Interviewer: A phenylalanine stands on a helical stretch of our target, a YCII-related domain-containing protein from the Terrabacteria group. The binder is a nanobody, numbered sequentially like the target rather than by an antibody scheme.

Target: MREYIYILKLIPRLQDAGNWSEEDQDLVKQHFVRLKEYRDEGKVILAGKTDREDEKGFGIVIFKEASDEEAEVFMKEDPAVKHGIMTAEVFPYRVALYPE

Starting nanobody: EVQLLESGGGEVQPGGSLRLSCAASGFTFGIYSMSWYRQAPGKQREWVSTITILGDTHYAESVKGRFTISRDNAKNTLYLQMSSLRAEDTAVYYCAKLKNAEIVRVDDENAYDYWGQGTLVTVKP

Folding the sequences together gives this model.
């Protein structure tokens, strides 16, 4: 197993709170449920986001996969990415420090 | 701009009930966890309850079984149903928005970026 990070950004439409539909909000819920389940299984190491929703805002998911190809599939199956409310890019990664 | 406006406070006899509301605007309500805090006269503000974006609820031990937190995402409103009220529940009650979807550190005021101005609940002696 190798370590990866994918970086998430809200699409421009959703950087304005007035543009969020109920469907958009449900996709964020599905996104979070999926991450929580994979964290509980040990695949997701850490997930978080910046305290901003503008163009400089982003989220991260640090996770394990067997290959670059499988890591890209894992990222693309994120409900927020799959249904187009966030864009994402995945990179090979290395967790250098863990809290003791 | 983010606004949180509490209402529903008032005077009540011991054993009585009140329902607090918090009207939220200026942010996407359904993707943030929300909390109630309270501050009694002469005391520090203390955590009361949290509801997550998944609908999971958490309570301070002192209110467990008597208070129910809920949310209506269609109305951008957070609620606190209070029952079996006691004199020690007398406080100003605050609605607070967590910075993140996670419930970690709900009793740490630094986990919150916006607060309402509060609504007073008085339980008569």
């Amino acid at each position: 197993m190798r370590e990866y990070i994918y970086i998430l950004k809200l699409i421009p439409r959703l950087q304005d709170a007035g543009n969020w539909s109920e469907e958009d909000q449900d996709l964020v819920k599905q996104h979070f449920v999926r991450l929580k389940e994979y964290r509980d299984e040990g695949k997701v190491i850490l997930a978080g986001k910046t305290d901003r929703e503008d163009e400089k805002g982003f989220g991260i998911v640090i996770f394990k996969e067997a290959s670059d190809e499988e890591a890209e599939v894992f990222m693309k199956e994120d409900p927020a990415v799959k249904h187009g409310i966030m864009t994402a890019e995945v990179f090979p990664y290395r967790v250098a420090l863990y809290p003791e | 701009e983010v606004q949180l406006l509490e209402s529903g406070g008032g005077e009540v006899q011991p054993g009585g009930s009140l329902r607090l509301s918090c009207a939220a605007s200026g942010f996407t309500f359904g993707i943030y966890s929300m909390s109630w805090y309270r501050q009694a006269p002469g005391k520090q503000r203390e955590w009361v309850s949290t509801i997550t974006i998944l609908g999971d609820t958490h309570y301070a031990e002192s209110v467990k079984g008597r208070f129910t937190i809920s949310r209506d995402n269609a109305k951008n409103t957070l609620y606190l149903q209070m029952s079996s009220l006691r004199a020690e529940d007398t406080a100003v009650y605050y609605c607070a928005k967590l910075k993140n979807a996670e419930i970690v550190r709900v009793d740490d005021e630094n986990a919150y970026d916006y607060w309402g101005q509060g609504t007073l609940v008085t339980v008569k002696p």

Designer: Every structure and every effect on binding here is a computational prediction, not a measurement.

Interviewer: By your estimate, does Ile53Glu with Asn100His strengthen, weaken or preserve binding?

Designer: Weakens it, by this estimate. In the starting nanobody, Ile53 in the CDR2 loop rests on that phenylalanine, target Phe32, while Asn100 in CDR3 grazes target Lys49. The variant has no reliable pose. A carboxylate probably suits the aromatic ring poorly, though either change could be responsible.

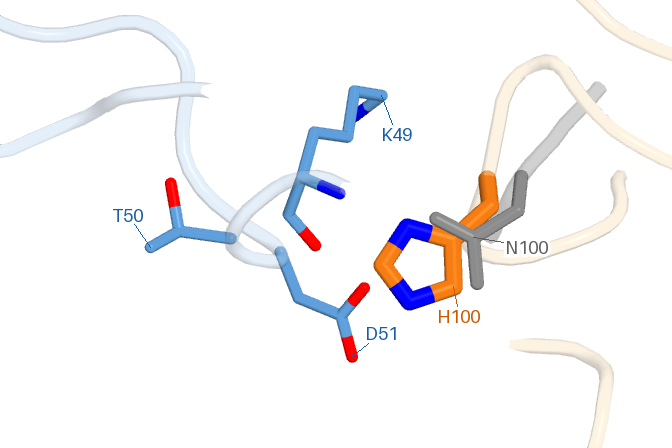
Asn100His laid onto the earlier pose, with the old side chain gray, the new one orange, and target Lys49, Thr50 and Asp51 blue. Throughout, dashed lines are the polar contacts of just the one model drawn; the text follows the consensus of the predictions, so the two can differ.

Interviewer: Would Thr28Phe with Lys99Leu be a gain or a loss?

Designer: A predicted loss. Thr28 in CDR1 hydrogen-bonds to target Trp20 and touches Gln25, while Lys99 in CDR3 lies against target Asp51. The changes remove a hydroxyl and a positive charge beside an acid, which may explain why the variant cannot be placed confidently.

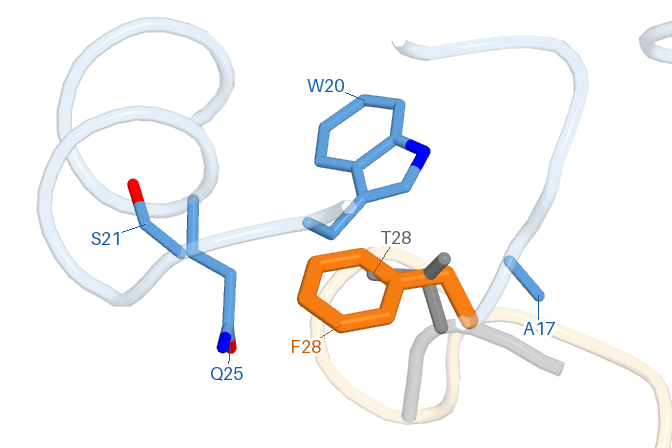
Thr28Phe beside target Ala17, Trp20 and Gln25.

Interviewer: Rate Gly26Asp with Leu54Phe: helps, hurts or neutral?

Designer: Hurts, as modelled. Gly26 in CDR1 skims target Ala17, and Leu54 in CDR2 nestles among the target's helical Lys29, Phe32 and Val33. The new pose is uncertain. A rigid ring may fit there badly, or CDR1 may miss glycine's flexibility.

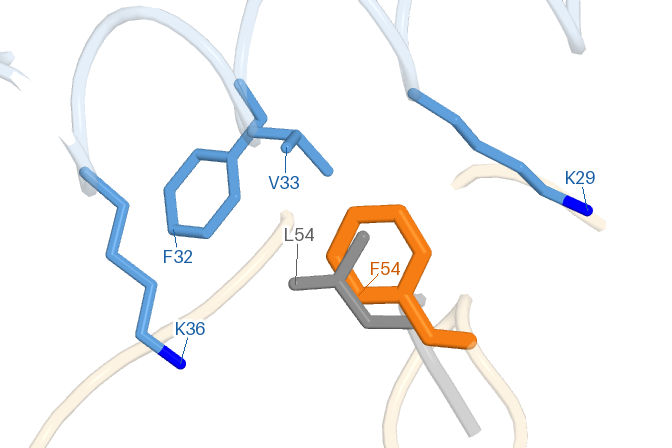
Leu54Phe with target Lys29, Phe32, Val33 and Lys36.

Interviewer: True or false: Ile31Val with Leu54Ile would favor binding.

Designer: False; predicted binding is about the same, so the start remains the running best. Ile31 in CDR1 contacts target Trp20, Gln25 and Val28. Valine trims it by one carbon, and isoleucine moves the branch at binder position 54. Both stay aliphatic, which may make them tolerable, but their contacts are unresolved.

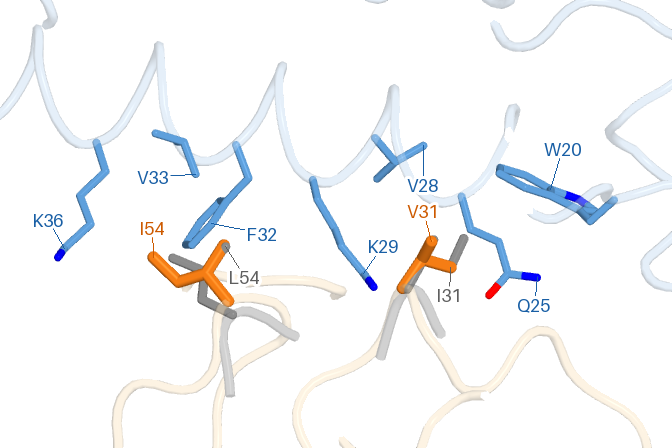
Ile31Val and Leu54Ile with target Trp20, Gln25, Val28, Lys29, Phe32 and Val33.

Interviewer: How does Lys99Arg with Val104Leu compare with the running best?

Designer: It comes out ahead in predicted affinity, and both changes carry forward. Arg99 keeps the contact with target Asp51 and adds a salt bridge, for which its guanidinium is well suited. In CDR3, Leu104 brushes target Arg39, where valine had no steady partner. These additions apparently outweigh losing binder Thr28's hydrogen bond and binder Ala101's contact with target Phe32.

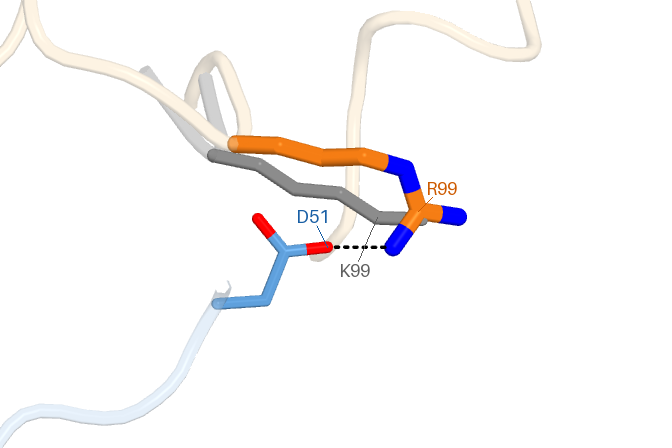
Lys99Arg beside target Asp51.

Interviewer: What is your estimate for Ile31Pro with Tyr32Arg?

Designer: It greatly weakens predicted binding. In CDR1, Ile31 sits against target Trp20, Gln25 and Val28, and Tyr32 hydrogen-bonds to target Glu53. Arginine could in principle pair with that acid, but no dependable pose emerges. Proline may distort the loop.

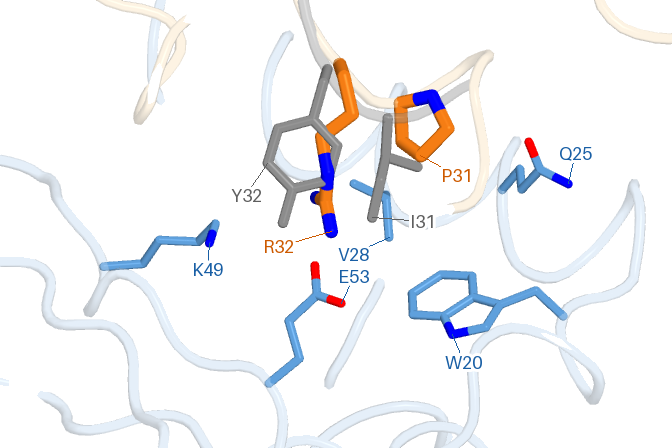
Ile31Pro and Tyr32Arg laid onto the earlier pose, near target Trp20, Gln25, Val28 and Glu53.

Interviewer: Is Thr28Ile with Glu102Leu a gain or a loss?

Designer: A large computed gain, giving a new running best. Glu102 in CDR3 had no steady contact in the previous one, whereas Leu102 reaches target Leu10, Trp20, Val28, Phe32 and Lys49. That largely nonpolar pocket plausibly welcomes leucine, while burying a charge would be costly. Binder Ile28 keeps target Trp20 and trades Gln25 for Gly18, and may share the credit.

The pose also shifts. Binder Asn100 now hydrogen-bonds to the backbone of target Asp51, and binder Ile31 exchanges target Val28 for Ala17. The binder gives up Tyr32's hydrogen bond and Leu54's contact with target Val33.

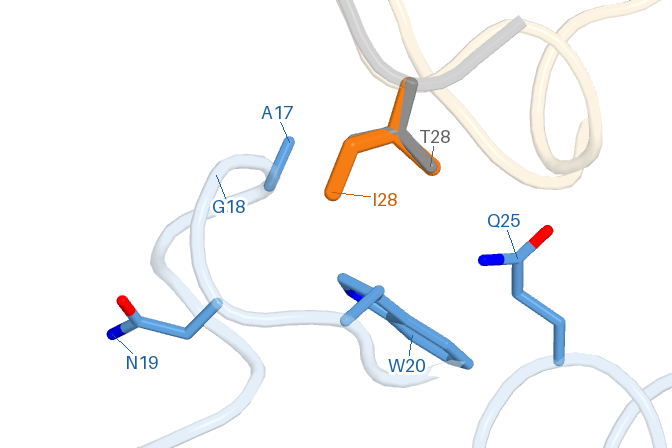
Thr28Ile, with the old binder laid onto the new pose, near target Gly18, Trp20 and Gln25.

Interviewer: Does Arg99Tyr with Ile103Trp help, hurt or do neither?

Designer: It hurts badly, in the prediction. In the shifted pose, binder Arg99 only grazes target Glu53, and Ile103 in CDR3 lightly touches target Lys49, Thr50 and Asp51. Such faint contacts do not explain the drop, and the aromatic replacements have no trustworthy placement.

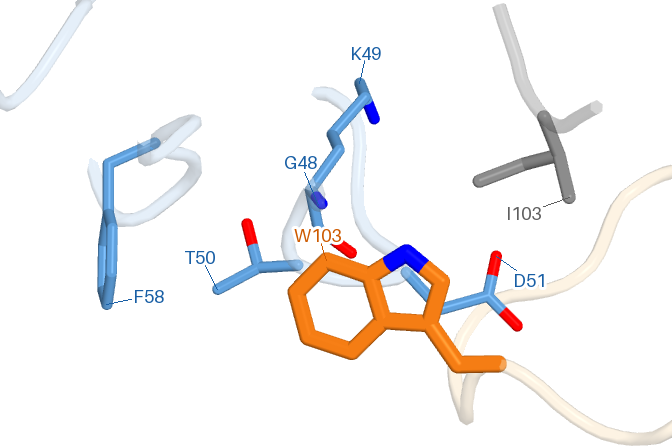
Ile103Trp laid onto the earlier pose, near target Lys49, Thr50, Asp51 and Phe58.

Interviewer: True or false: Ile53Gln with Leu54Trp would favor binding.

Designer: False; it is predicted to disfavor binding strongly. Both existing CDR2 residues lean on target Phe32, with Leu54 also meeting target Lys29. The new arrangement is unclear, but a polar amide and a bulky indole may spoil that compact nonpolar cover.

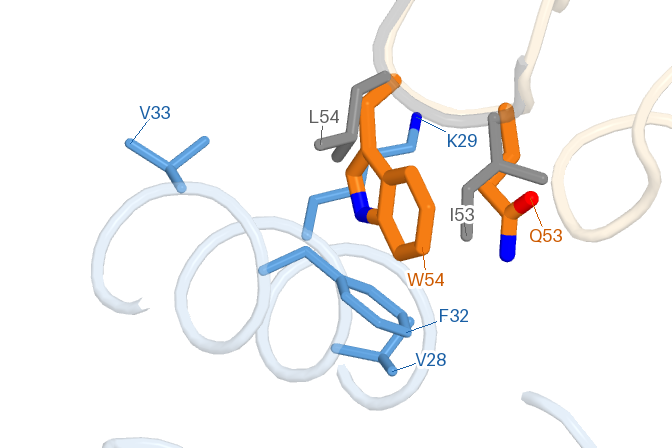
Ile53Gln and Leu54Trp laid onto the earlier pose, near target Lys29, Phe32 and Val33.

Interviewer: How does Leu54Tyr with Asp56Glu compare in affinity?

Designer: It is expected to fall far short of the running best. Binder Leu54 contacts target Lys29 and Phe32, and Asp56 in CDR2 forms a salt bridge with target Lys36. Glutamate keeps the charge but lengthens the reach, and tyrosine adds a ring. Without a settled pose, poor fit is only an inference.

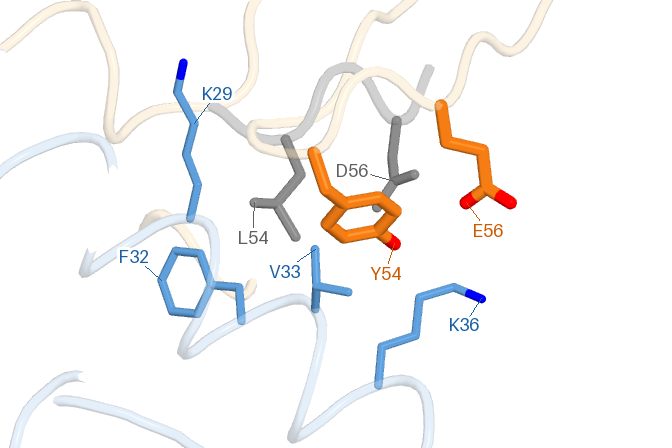
Leu54Tyr and Asp56Glu with target Lys29, Phe32, Val33 and Lys36.

Interviewer: Does Ile28Met with Ile31Phe strengthen, weaken or preserve binding?

Designer: Weakens it sharply, by this estimate. The binder's two isoleucines both touch target Trp20, with Ile28 also on target Gly18 and Ile31 on target Ala17 and Gln25. The replacements remain hydrophobic yet yield no convincing pose, suggesting that shape matters here too.

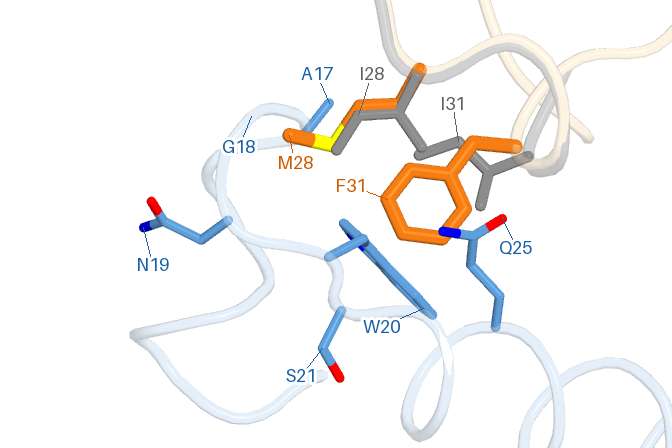
Ile28Met and Ile31Phe laid onto the earlier pose, near target Ala17, Gly18, Trp20 and Gln25.

Interviewer: Gain or loss for Ile53Pro with Arg99Lys?

Designer: A large predicted loss, with the docking left uncertain. Binder Ile53 rests on target Phe32, whereas binder Arg99 merely skims target Glu53. Lysine preserves the charge, so I suspect proline's constraint on the CDR2 backbone, though the trial does not separate them.

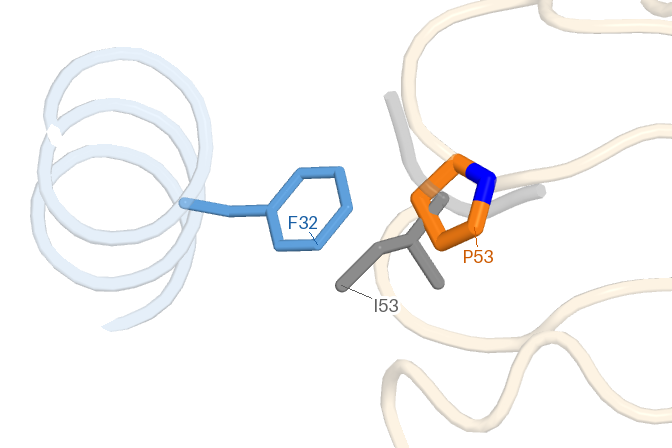
Ile53Pro beside target Phe32.

Interviewer: How would you rate Ile31Leu with Ile53Gln?

Designer: It hurts greatly, as modelled, and the new contacts cannot be read. Leucine reshapes the binder's surface against target Ala17, Trp20 and Gln25, while glutamine replaces a nonpolar partner of target Phe32. Each replacement of binder Ile53 so far accompanies a loss, but always alongside another change.

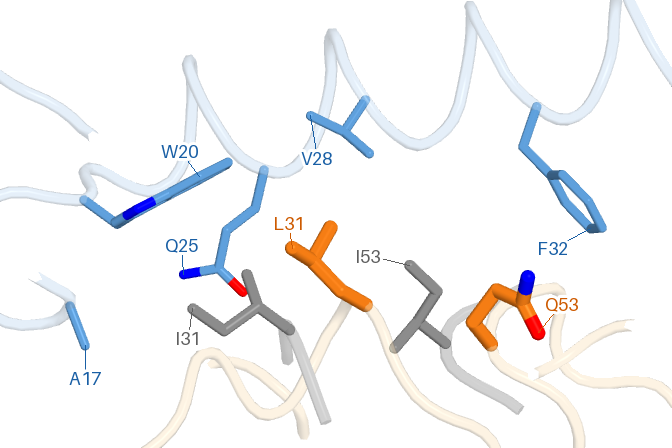
Ile31Leu and Ile53Gln with target Ala17, Trp20, Gln25 and Phe32.

Interviewer: True or false: Leu54Ile with Leu104Ile would favor binding.

Designer: True, by prediction, and both join the running best. Binder Ile54 keeps target Lys29 and trades Phe32 for Val33. Binder Ile104 stays on target Phe32, which Leu104 had come to contact. Elsewhere, binder Ile103 settles against target Lys49, binder Ile28 moves from target Trp20 to Gln25, and binder Asn100 loses its packing and backbone hydrogen bond with target Asp51. Leu54Ile was earlier part of a neutral pair, so any benefit may depend on its surroundings.

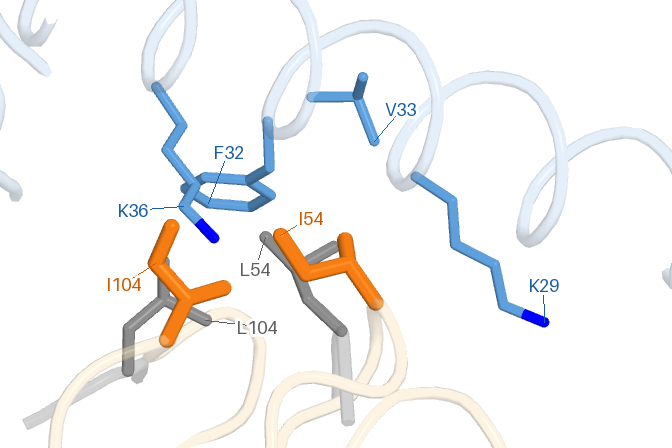
Leu54Ile and Leu104Ile with target Lys29, Phe32, Val33 and Lys36.

Interviewer: Where does Ile31Asn with Ile54Leu stand against the running best?

Designer: Far below it in computed affinity, with no firm pose. Binder position 54, against target Lys29 and Val33, simply regains the leucine of earlier running bests. That casts suspicion on Asn31, a polar group where isoleucine covers target Ala17, Trp20 and Gln25.

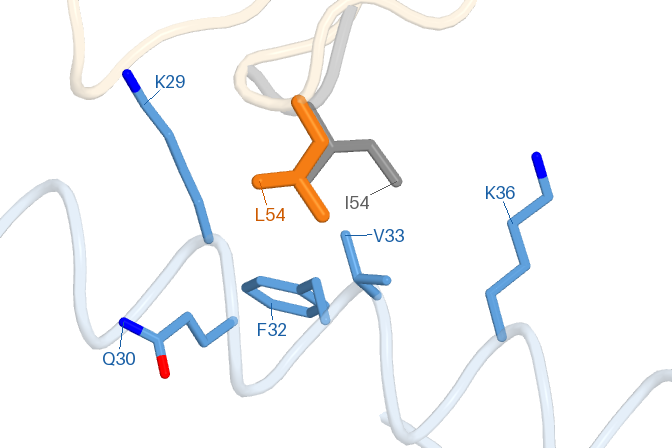
Ile54Leu laid onto the earlier pose, near target Lys29, Phe32 and Val33.

Interviewer: What do you estimate for Ile54Met with Leu102Val?

Designer: Much weaker predicted binding. Valine is shorter than binder Leu102 and may underfill the pocket between target Leu10, Trp20 and Phe32. Methionine also substitutes a flexible chain for the compact one on target Lys29 and Val33. The pose is too doubtful to confirm either idea.

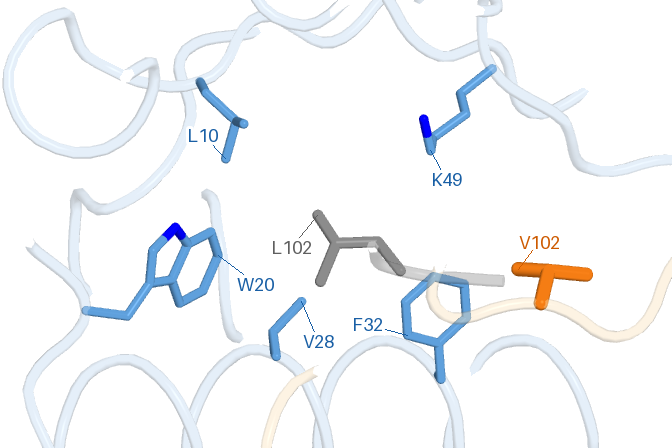
Leu102Val laid onto the earlier pose, among target Leu10, Trp20, Val28, Phe32 and Lys49.

Interviewer: Would Gly30Val with Ile54Asp be a gain or a loss?

Designer: A large loss, as computed. In CDR1, Gly30 only brushes target Gln25 and Lys29, while Val30 presses on target Trp20 and Gln25. Binder Asp54 keeps target Lys29 and Val33, adding Phe32 and a salt bridge to Lys36. The pose shifts, rearranging binder Ile28's contacts and taking it and Ile31 off target Gln25. The added contacts do not explain the loss; partly burying a carboxylate or displacing CDR1 might.

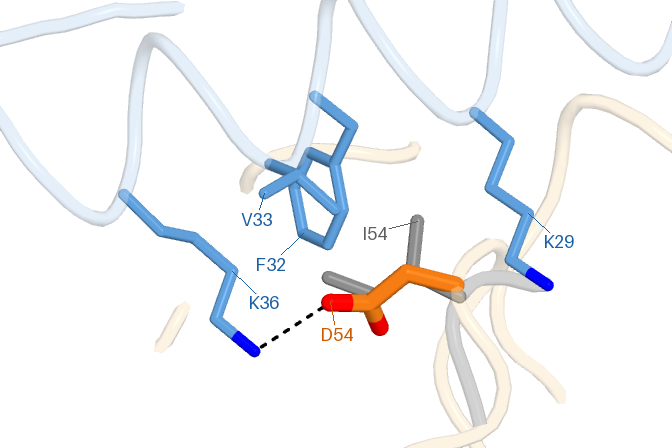
Ile54Asp with target Lys29, Phe32, Val33 and Lys36.

Interviewer: Rate Asp56Tyr with Ile103Val.

Designer: It hurts severely, in the prediction. Tyrosine cannot replace binder Asp56's salt bridge to target Lys36, and valine shortens the side chain lying on target Lys49. Either could matter, and the variant's placement stays unresolved.

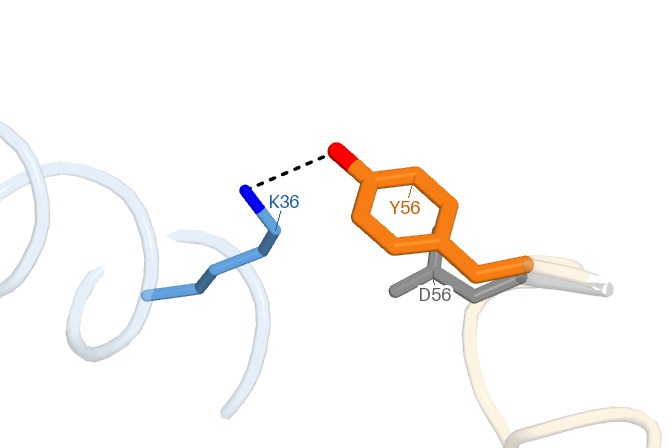
Asp56Tyr beside target Lys36.

Interviewer: Which design is best overall?

Designer: The one carrying Thr28Ile, Leu54Ile, Lys99Arg, Glu102Leu and Val104Ile. Its predicted binding is far better than the start's, and its interface is modelled with confidence.

Final nanobody: EVQLLESGGGEVQPGGSLRLSCAASGFIFGIYSMSWYRQAPGKQREWVSTITIIGDTHYAESVKGRFTISRDNAKNTLYLQMSSLRAEDTAVYYCAKLRNALIIRVDDENAYDYWGQGTLVTVKP

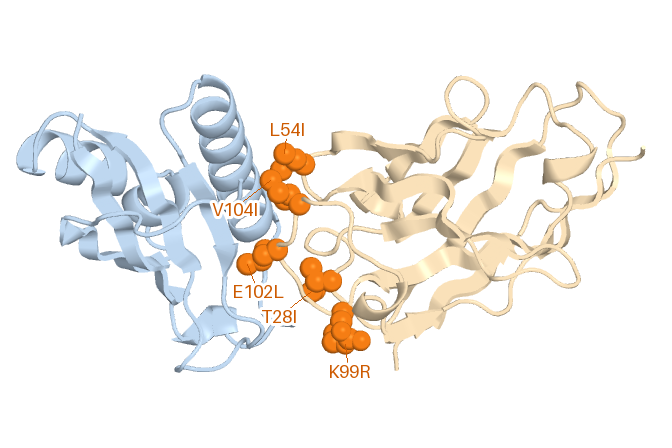
The whole final complex, with the target pale blue, the binder pale orange and side chains that differ from the start as orange spheres.

Interviewer: What does this target want from a binder?

Designer: The predictions favor branched aliphatic side chains around target Phe32 and Trp20. At the center, binder Leu102 reaches both rings, along with target Leu10, Val28 and Lys49. Binder isoleucines surround it: 53 and 104 on target Phe32, 54 on Lys29 and Val33, 103 on Lys49, and 28 and 31 along the target's Trp20 loop and Gln25. Polar partners complete the interface, with binder Asp56 pairing with target Lys36 and binder Asn100 hydrogen-bonding to target Asp51.

On the binder, the predictions disfavor aromatic rings at 28, 31, 54, 56 and 103, proline or polar groups at 31 and 53, an acid at 54 or 102, and a shorter side chain at 102. Because the changes come in pairs, each single-position preference remains an inference.